Q: A phenylalanine sits in a loop of YhjD, from Planococcaceae, beside a stretch of helical surface. That site is the target of a 64-residue minibinder.

Target sequence: MSSLMTKELILHFENMIYLPFLLTILNKDRETIDNMPFKLKRPYLQLVDQAIKCAESDLRNTRIYMKRQQYKILQGTKDKLFTEYVFYYNGYEDHRKYLHYQLRNRTEELISVYFHQVTIEENPNRKNSWGSV

Starting binder: MFEFTEEDFEGLDEEDREKLREAQDLYRWLKRRYGEETAILLMNSGGSMPEILARIRRKRAAQQ

Structure prediction before any mutation:
């Protein structure tokens, strides 16, 4: 069953799970930072906004991919410890359980990935200006 | 990394002290929220903290 999933397919199913959580978190964090009495906060708000924009673009692209391939994901059983998802692809039905701490940890890892991505794009010459990074 | 001591505040005018205090508060929030590595990345990339630290260092070098 899982041996039939390519890296691209797995990425898109995981985007459908994690990116909505990630965007919820970042939007709340943006509001928190915006309400801080920190006078020099605008550059940090810009970094968060860029991360949100990148994540929104990835989620949009994933939704297009899922629709074109006629893949579907549904949330199944949920309790205190886990949420079950059902992946429909290529005529297969794949049931997966995600522990809530795993969902949180993976989402936090992805937030860091987006921040690294946008800081590189924000300062493309930073490596040259600082020597080694 | 962005945890400052009383020595770091010595000799700074009130404007610079406020900036350093605000930077420390932001760093602590970012660290608790995203972890130390990401917090350091964001503080260095946000544009204001490297400039503040560079100015403080230049002032101290001129005092020696």
């Amino acid at each position: 069953m899982s041996s039939l999933m390519t890296k691209e397919l797995i990425l898109h199913f995981e985007n459908m799970i994690y990116l909505p959580f990630l965007l919820t978190i970042l939007n709340k964090d943006r509001e928190t930072i915006d309400n801080m009495p920190f006078k020099l906060k605008r550059p940090y708000l810009q970094l968060v906004d860029q991360a949100i924009k990148c994540a929104e673009s990835d989620l949009r692209n994933t939704r297009i991919y899922m629709k074109r391939q006629q893949y579907k994901i549904l949330q199944g059983t949920k309790d205190k410890l886990f949420t079950e998802y059902v992946f429909y692809y290529n005529g297969y039905e794949d049931h997966r359980k995600y522990l809530h701490y795993q969902l949180r940890n993976r989402t936090e890892e992805l937030i860091s990935v987006y921040f690294h991505q946008v800081t590189i794009e924000e300062n493309p010459n930073r490596k040259n200006s600082w020597g080694s990074v | 990394m962005f945890e400052f001591t009383e020595e770091d505040f010595e000799g700074l005018d009130e404007e610079d002290r406020e900036k350093l205090r605000e930077a420390q508060d932001l760093y602590r929030w970012l660290k608790r929220r995203y972890g130390e590595e990401t917090a350091i990345l964001l503080m260095n990339s946000g544009g204001s903290m490297p400039e503040i630290l560079a100015r403080i260092r230049r002032k101290r070098a001129a005092q020696q």

How are mutations in the binder judged?

A: Each mutant is compared with the incumbent, the best design so far. All structures and outcomes are computed, not measured by experiment.

Q: What about tryptophan in place of Arg33 and phenylalanine in place of Leu41?

A: Arg33 forms a salt bridge with target Asp29, and Leu41 rests on target His116 and Thr119. The result is a large predicted loss. No reliable pose emerges, so the lost charge and added bulk both remain suspects.

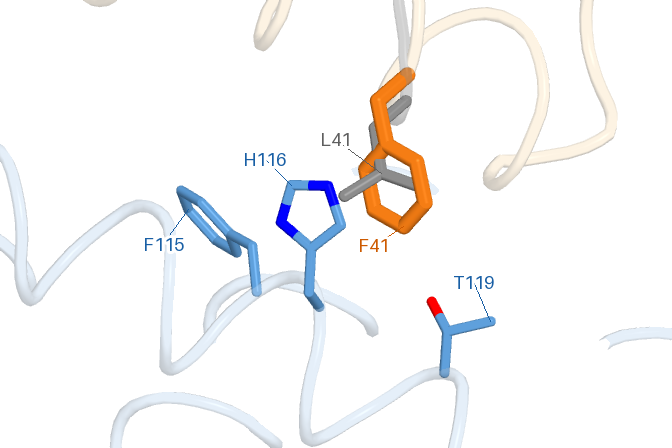
Phenylalanine in place of Leu41 near target Phe115, His116 and Thr119, with the old side chain gray, the new orange and the target blue. Only one of the repeated predictions is pictured each time, with dashes for its possible hydrogen bonds; only those that persist from model to model count as bonds in the text.

Q: And phenylalanine in place of Trp29?

A: Trp29 lies against target Asp29, Thr32, Ile33 and Met36. Predicted binding is essentially unchanged, and the starting design stays. The smaller ring reaches all but Asp29, apparently enough here.

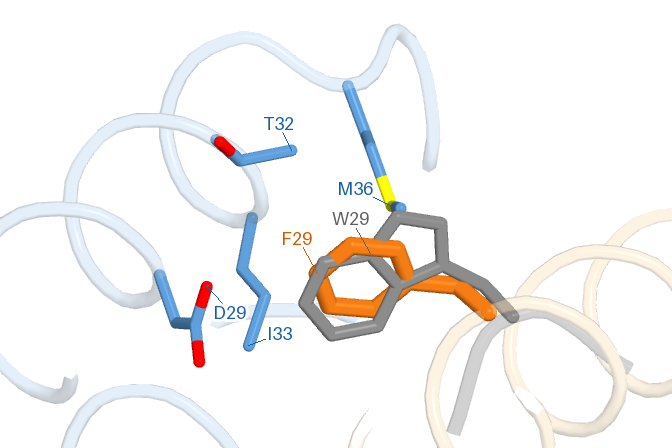
Phenylalanine in place of Trp29, with target Asp29, Thr32, Ile33 and Met36.

Q: Glutamine in place of Glu22, with tryptophan in place of Ile52?

A: Glu22 touches the target's loop phenylalanine, Phe38, while Ile52 grazes target Leu40. Predicted binding is stronger, making this the incumbent. Gln22 keeps Phe38 and hydrogen-bonds to the backbone of target Pro37, whereas Trp52 finds no steady partner. The amide's ability to donate a hydrogen bond may help, but neither mutation is tested alone.

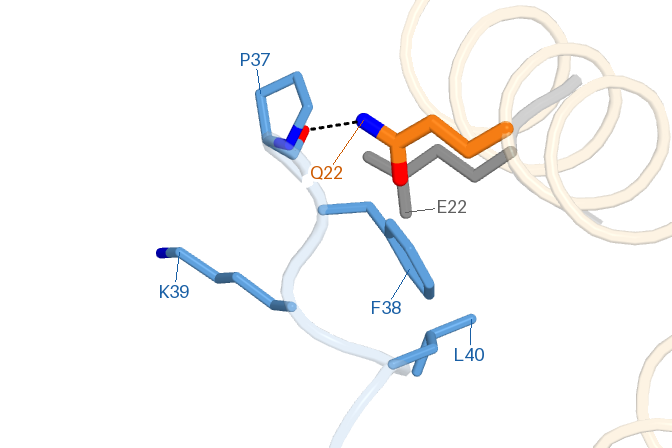
Glutamine in place of Glu22, with target Pro37 and Phe38.

Q: What does methionine in place of Ala23 do?

A: Ala23 has no lasting target contact. The mutation is predicted to be neutral and is not kept. Methionine only brushes target Phe38, probably too lightly to matter.

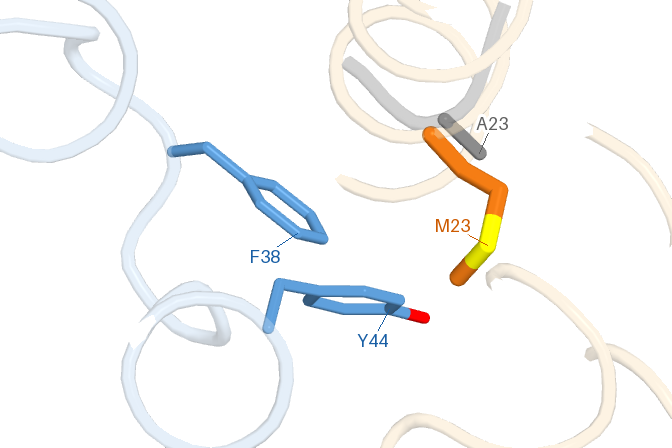
Methionine in place of Ala23, with target Phe38 and Tyr44.

Q: And leucine in place of Lys19?

A: Lys19 also lacks a steady target partner. This brings a predicted gain and joins the incumbent. Leucine settles against target Phe38 and Leu40, plausibly shielding those greasy side chains from water.

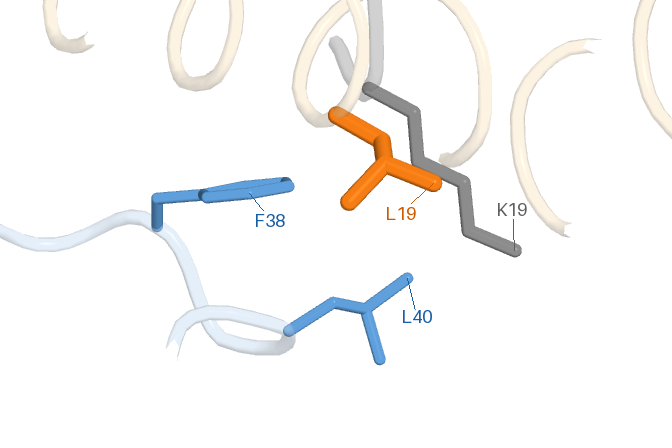
Leucine in place of Lys19, with target Phe38 and Leu40.

Q: Asparagine in place of Gln22, glutamate in place of Leu26 and phenylalanine in place of Leu30?

A: Gln22 touches target Pro37 and Phe38, Leu26 sits among target Ile33, Met36, Phe38 and Tyr44, and Leu30 grazes that isoleucine. Predicted binding is far weaker, with no trustworthy pose. Burying a charge at position 26 is a likely cause, though the mutations cannot be separated.

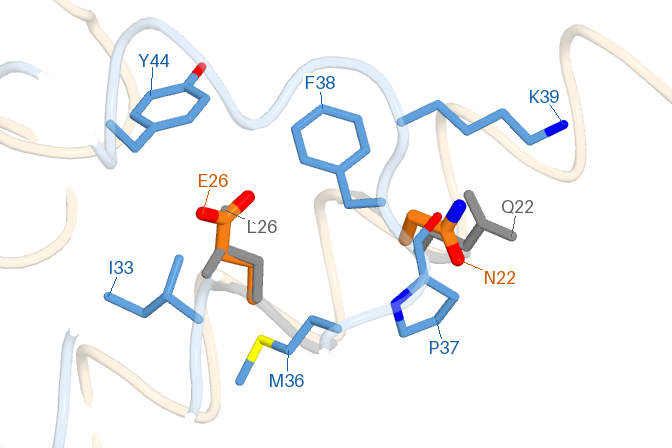
Glutamate in place of Leu26 and asparagine in place of Gln22, overlaid on the earlier pose near target Met36, Phe38 and Tyr44.

Q: Proline in place of Thr5, methionine in place of Ala23 and isoleucine in place of Trp52?

A: Thr5 has no steady target contact. In the incumbent's model, Ala23 now meets target Phe38, while Trp52 touches target Phe38 and Leu40 and hydrogen-bonds to Tyr44. Predicted binding is improved, and all three carry forward. Pro5 stays off the interface, Met23 meets Phe38, and Ile52 meets Leu40. Binder Ser48 gains both those loop residues, and binder Ser45 gains target Leu47. The fit may be closer overall, but no single mutation earns the credit.

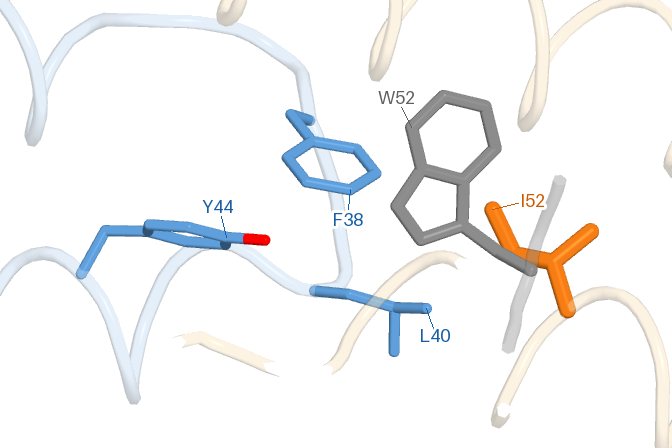
Isoleucine in place of Trp52, with target Phe38, Leu40 and Tyr44.

Q: Tyrosine in place of Trp29, glutamate in place of Leu41 and valine in place of Ile52?

A: Trp29 covers its patch around target Ile33, Leu41 meets target His116 and Thr119, and Ile52 meets target Leu40. This mutant is expected to be a weaker binder. Tyr29 hydrogen-bonds to target Asp29, and Glu41 to His116 and Thr119, but valine loses Leu40. The new bonds may not repay the lost packing and the cost of stripping water from polar groups.

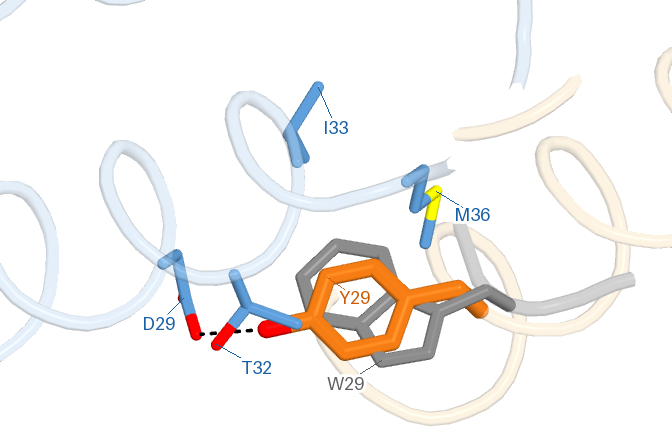
Tyrosine in place of Trp29, with target Asp29, Thr32, Ile33 and Met36.

Q: Tryptophan in place of both Phe4 and Ser45, with valine in place of Gly47?

A: Phe4 has no stable target partner, Ser45 touches target Leu47, and Gly47 skims target Tyr44. Predicted binding is greatly reduced. Trp45 lies against target Thr119 and Asn123 instead, and the other two gain nothing. Binder Leu42 loses Leu47 and binder Ser48 loses its backbone bond to Tyr44, suggesting that bulk disturbs the fit.

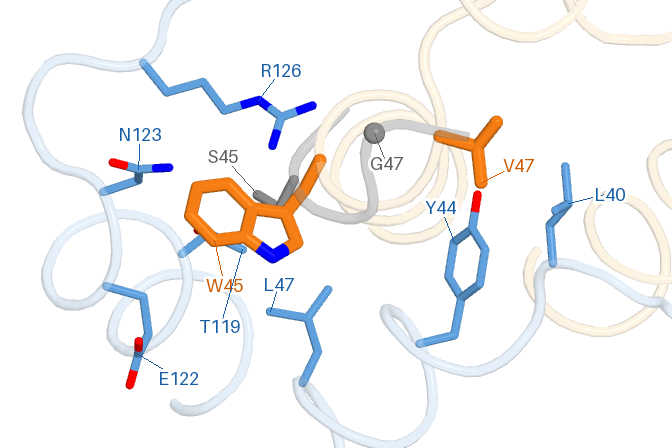
Tryptophan in place of Ser45 and valine in place of Gly47, with target Tyr44, Leu47, Thr119 and Asn123.

Q: Glutamine in place of Leu19, glutamate in place of Gln22 and alanine in place of Ser45?

A: Leu19 and Gln22 cover the target loop at Pro37, Phe38 and Leu40, and Ser45 meets target Leu47. A large predicted loss follows. Gln19 lets go of the loop, Glu22 keeps Phe38 and bonds to the backbone of target Lys39, and Ala45 shifts to target Thr119. Losing leucine's nonpolar cover probably contributes.

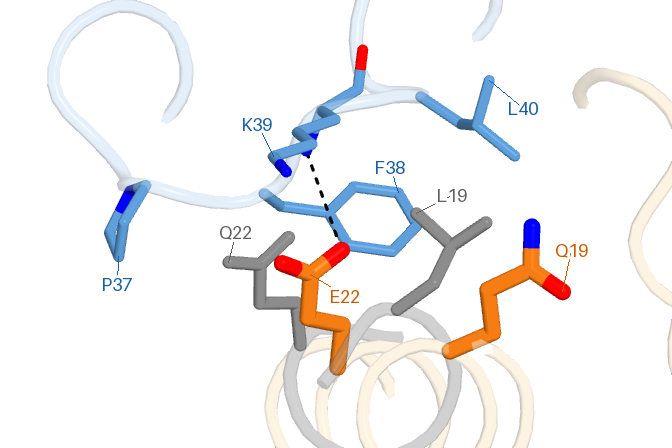
Glutamate in place of Gln22 and glutamine in place of Leu19, with target Phe38, Lys39 and Leu40.

Q: How does phenylalanine in place of Trp29 fare in this incumbent?

A: Trp29 still touches target Asp29, Thr32, Ile33 and Met36. This time the mutation is predicted to be deleterious. Phenylalanine keeps those partners, but binder Gln22, Met23 and Leu42 lose packing against target Pro37, Phe38 and Leu47, respectively, while other contacts form. Its effect seems to depend on the surrounding sequence.

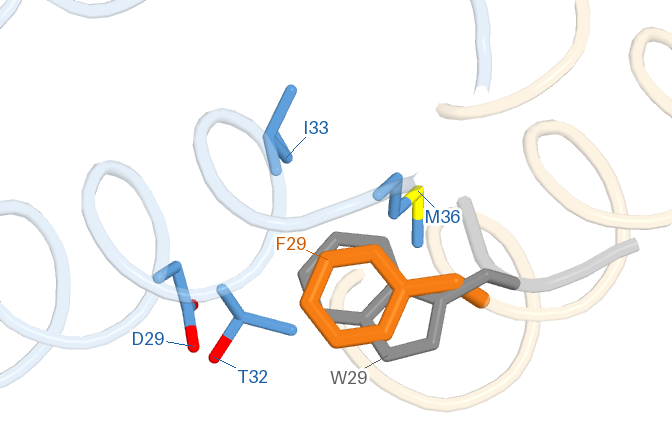
Phenylalanine in place of Trp29, with target Asp29, Thr32, Ile33 and Met36.

Q: And glutamine in place of Met23?

A: Met23 leans on target Phe38. Predicted binding is much weaker. Glutamine hydrogen-bonds to target Tyr44 instead, and binder Leu19 also loses Phe38. Several new hydrogen bonds apparently cannot replace nonpolar packing on the loop.

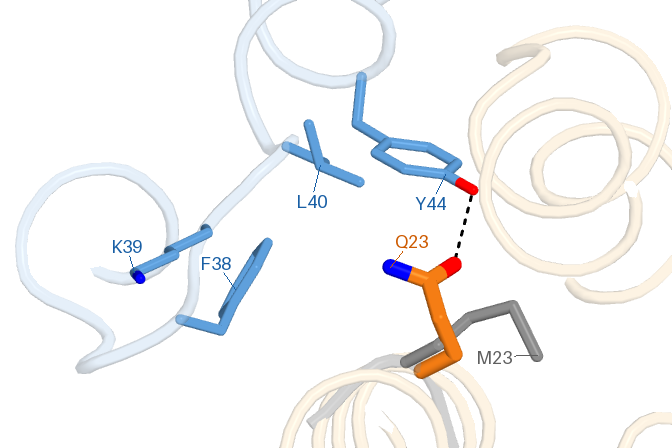
Glutamine in place of Met23, with target Phe38 and Tyr44.

Q: Glycine in place of Thr38, alanine in place of Ser45 and tyrosine in place of Gly46?

A: Thr38 hydrogen-bonds to target Ser112 and touches Phe115, Ser45 meets target Leu47, and Gly46 skims target Pro43, Tyr44 and Leu47. The combination is predicted to be strongly deleterious. Gly38 hardly reaches Ser112, Ala45 moves to target Thr119, and Tyr46 lies on Pro43 and Leu47 while bonding to target Glu122. Binder Leu19 leaves the loop, perhaps because the lost anchor or added ring shifts the binder.

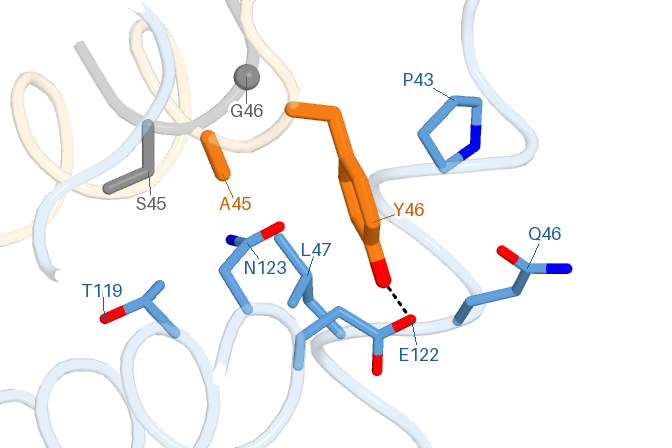
Tyrosine in place of Gly46 and alanine in place of Ser45 near target Pro43, Leu47, Thr119 and Glu122, with the old binder overlaid on the new pose.

Q: Lysine in place of Leu42, leucine in place of Ser45 and aspartate in place of Gly46?

A: All three border target Leu47, and Leu42 also touches target Phe115. The mutant is expected to be a far weaker binder. It has no dependable pose, so a mismatch between the new charges and this nonpolar surface is only a guess.

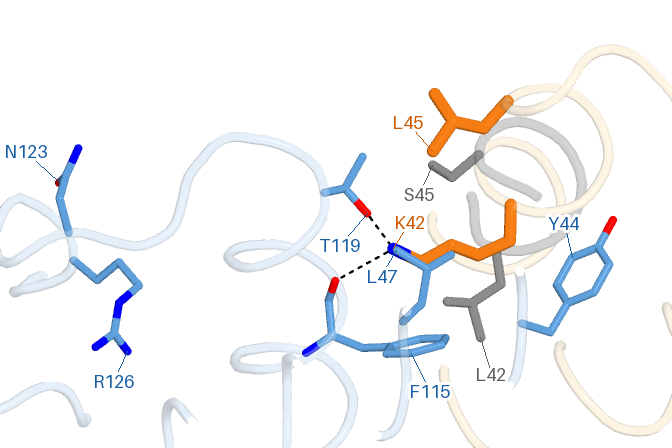
Lysine in place of Leu42 and leucine in place of Ser45, with target Leu47, Phe115 and Thr119.

Q: What about phenylalanine in place of Tyr34?

A: Tyr34 hydrogen-bonds to target Asp29 and nestles against it, Ile111 and Phe115. The predicted loss is large. The ring keeps its neighbors, but the bond disappears, and binder Leu19 and Met23 lose target Phe38. The hydroxyl may help position the whole helix.

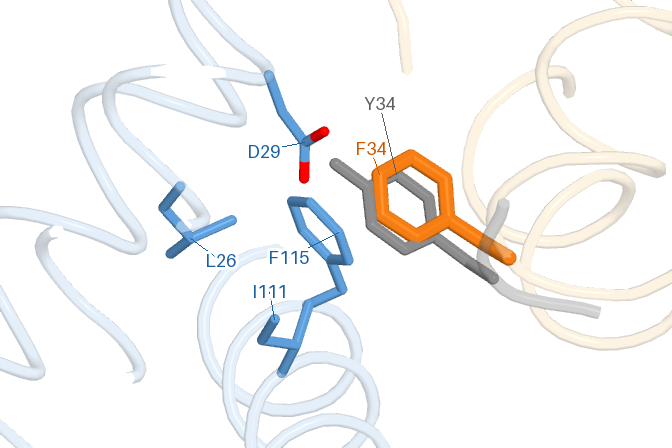
Phenylalanine in place of Tyr34, with target Asp29, Ile111 and Phe115.

Q: And glutamate in place of Gly46?

A: Gly46 lightly touches target Pro43, Tyr44 and Leu47. Predicted binding is sharply reduced. Glutamate merely grazes Pro43, and binder Leu19 and Met23 again lose target Phe38. There may be little room here for a long, charged side chain.

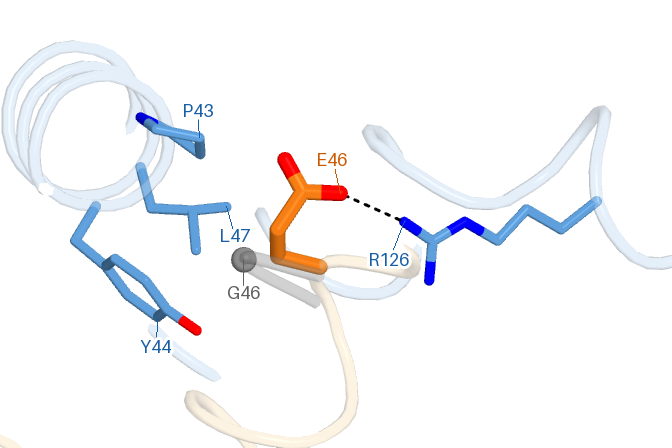
Glutamate in place of Gly46, with target Pro43, Tyr44 and Leu47.

Q: Which design is best overall?

A: The incumbent carrying Pro5, Leu19, Gln22 and Met23, with Ile52 restored. Its predicted binding is far stronger than the starting design's, and its interface is modelled with confidence.

Its sequence: MFEFPEEDFEGLDEEDRELLRQMQDLYRWLKRRYGEETAILLMNSGGSMPEILARIRRKRAAQQ

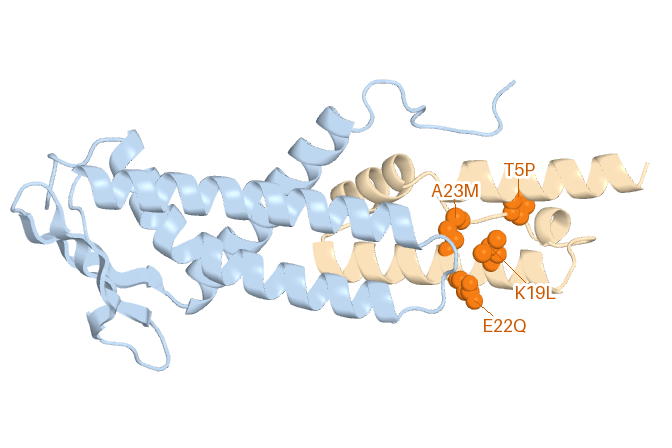
The final complex, with the target pale blue, the binder pale orange and side chains that differ from the start as orange spheres.

Q: What does this target want from a binder?

A: The predictions favor nonpolar cover for the target loop around Phe38 and Leu40. Binder Leu19 and Met23 have the clearest support, alongside Leu26, Ile52 and a neutral Gln22. Around target Asp29, they favor the large ring of binder Trp29 and the hydroxyl of Tyr34, with Arg33 supplying a salt bridge.

On the binder's second helix, they favor glycine at 46. Less certainly, since these change only in combinations, they favor hydrogen-bonding Thr38, nonpolar Leu41 and Leu42, and small Ser45. They argue against bulk or charge around binder positions 45 to 47, and against trading nonpolar packing for extra hydrogen bonds.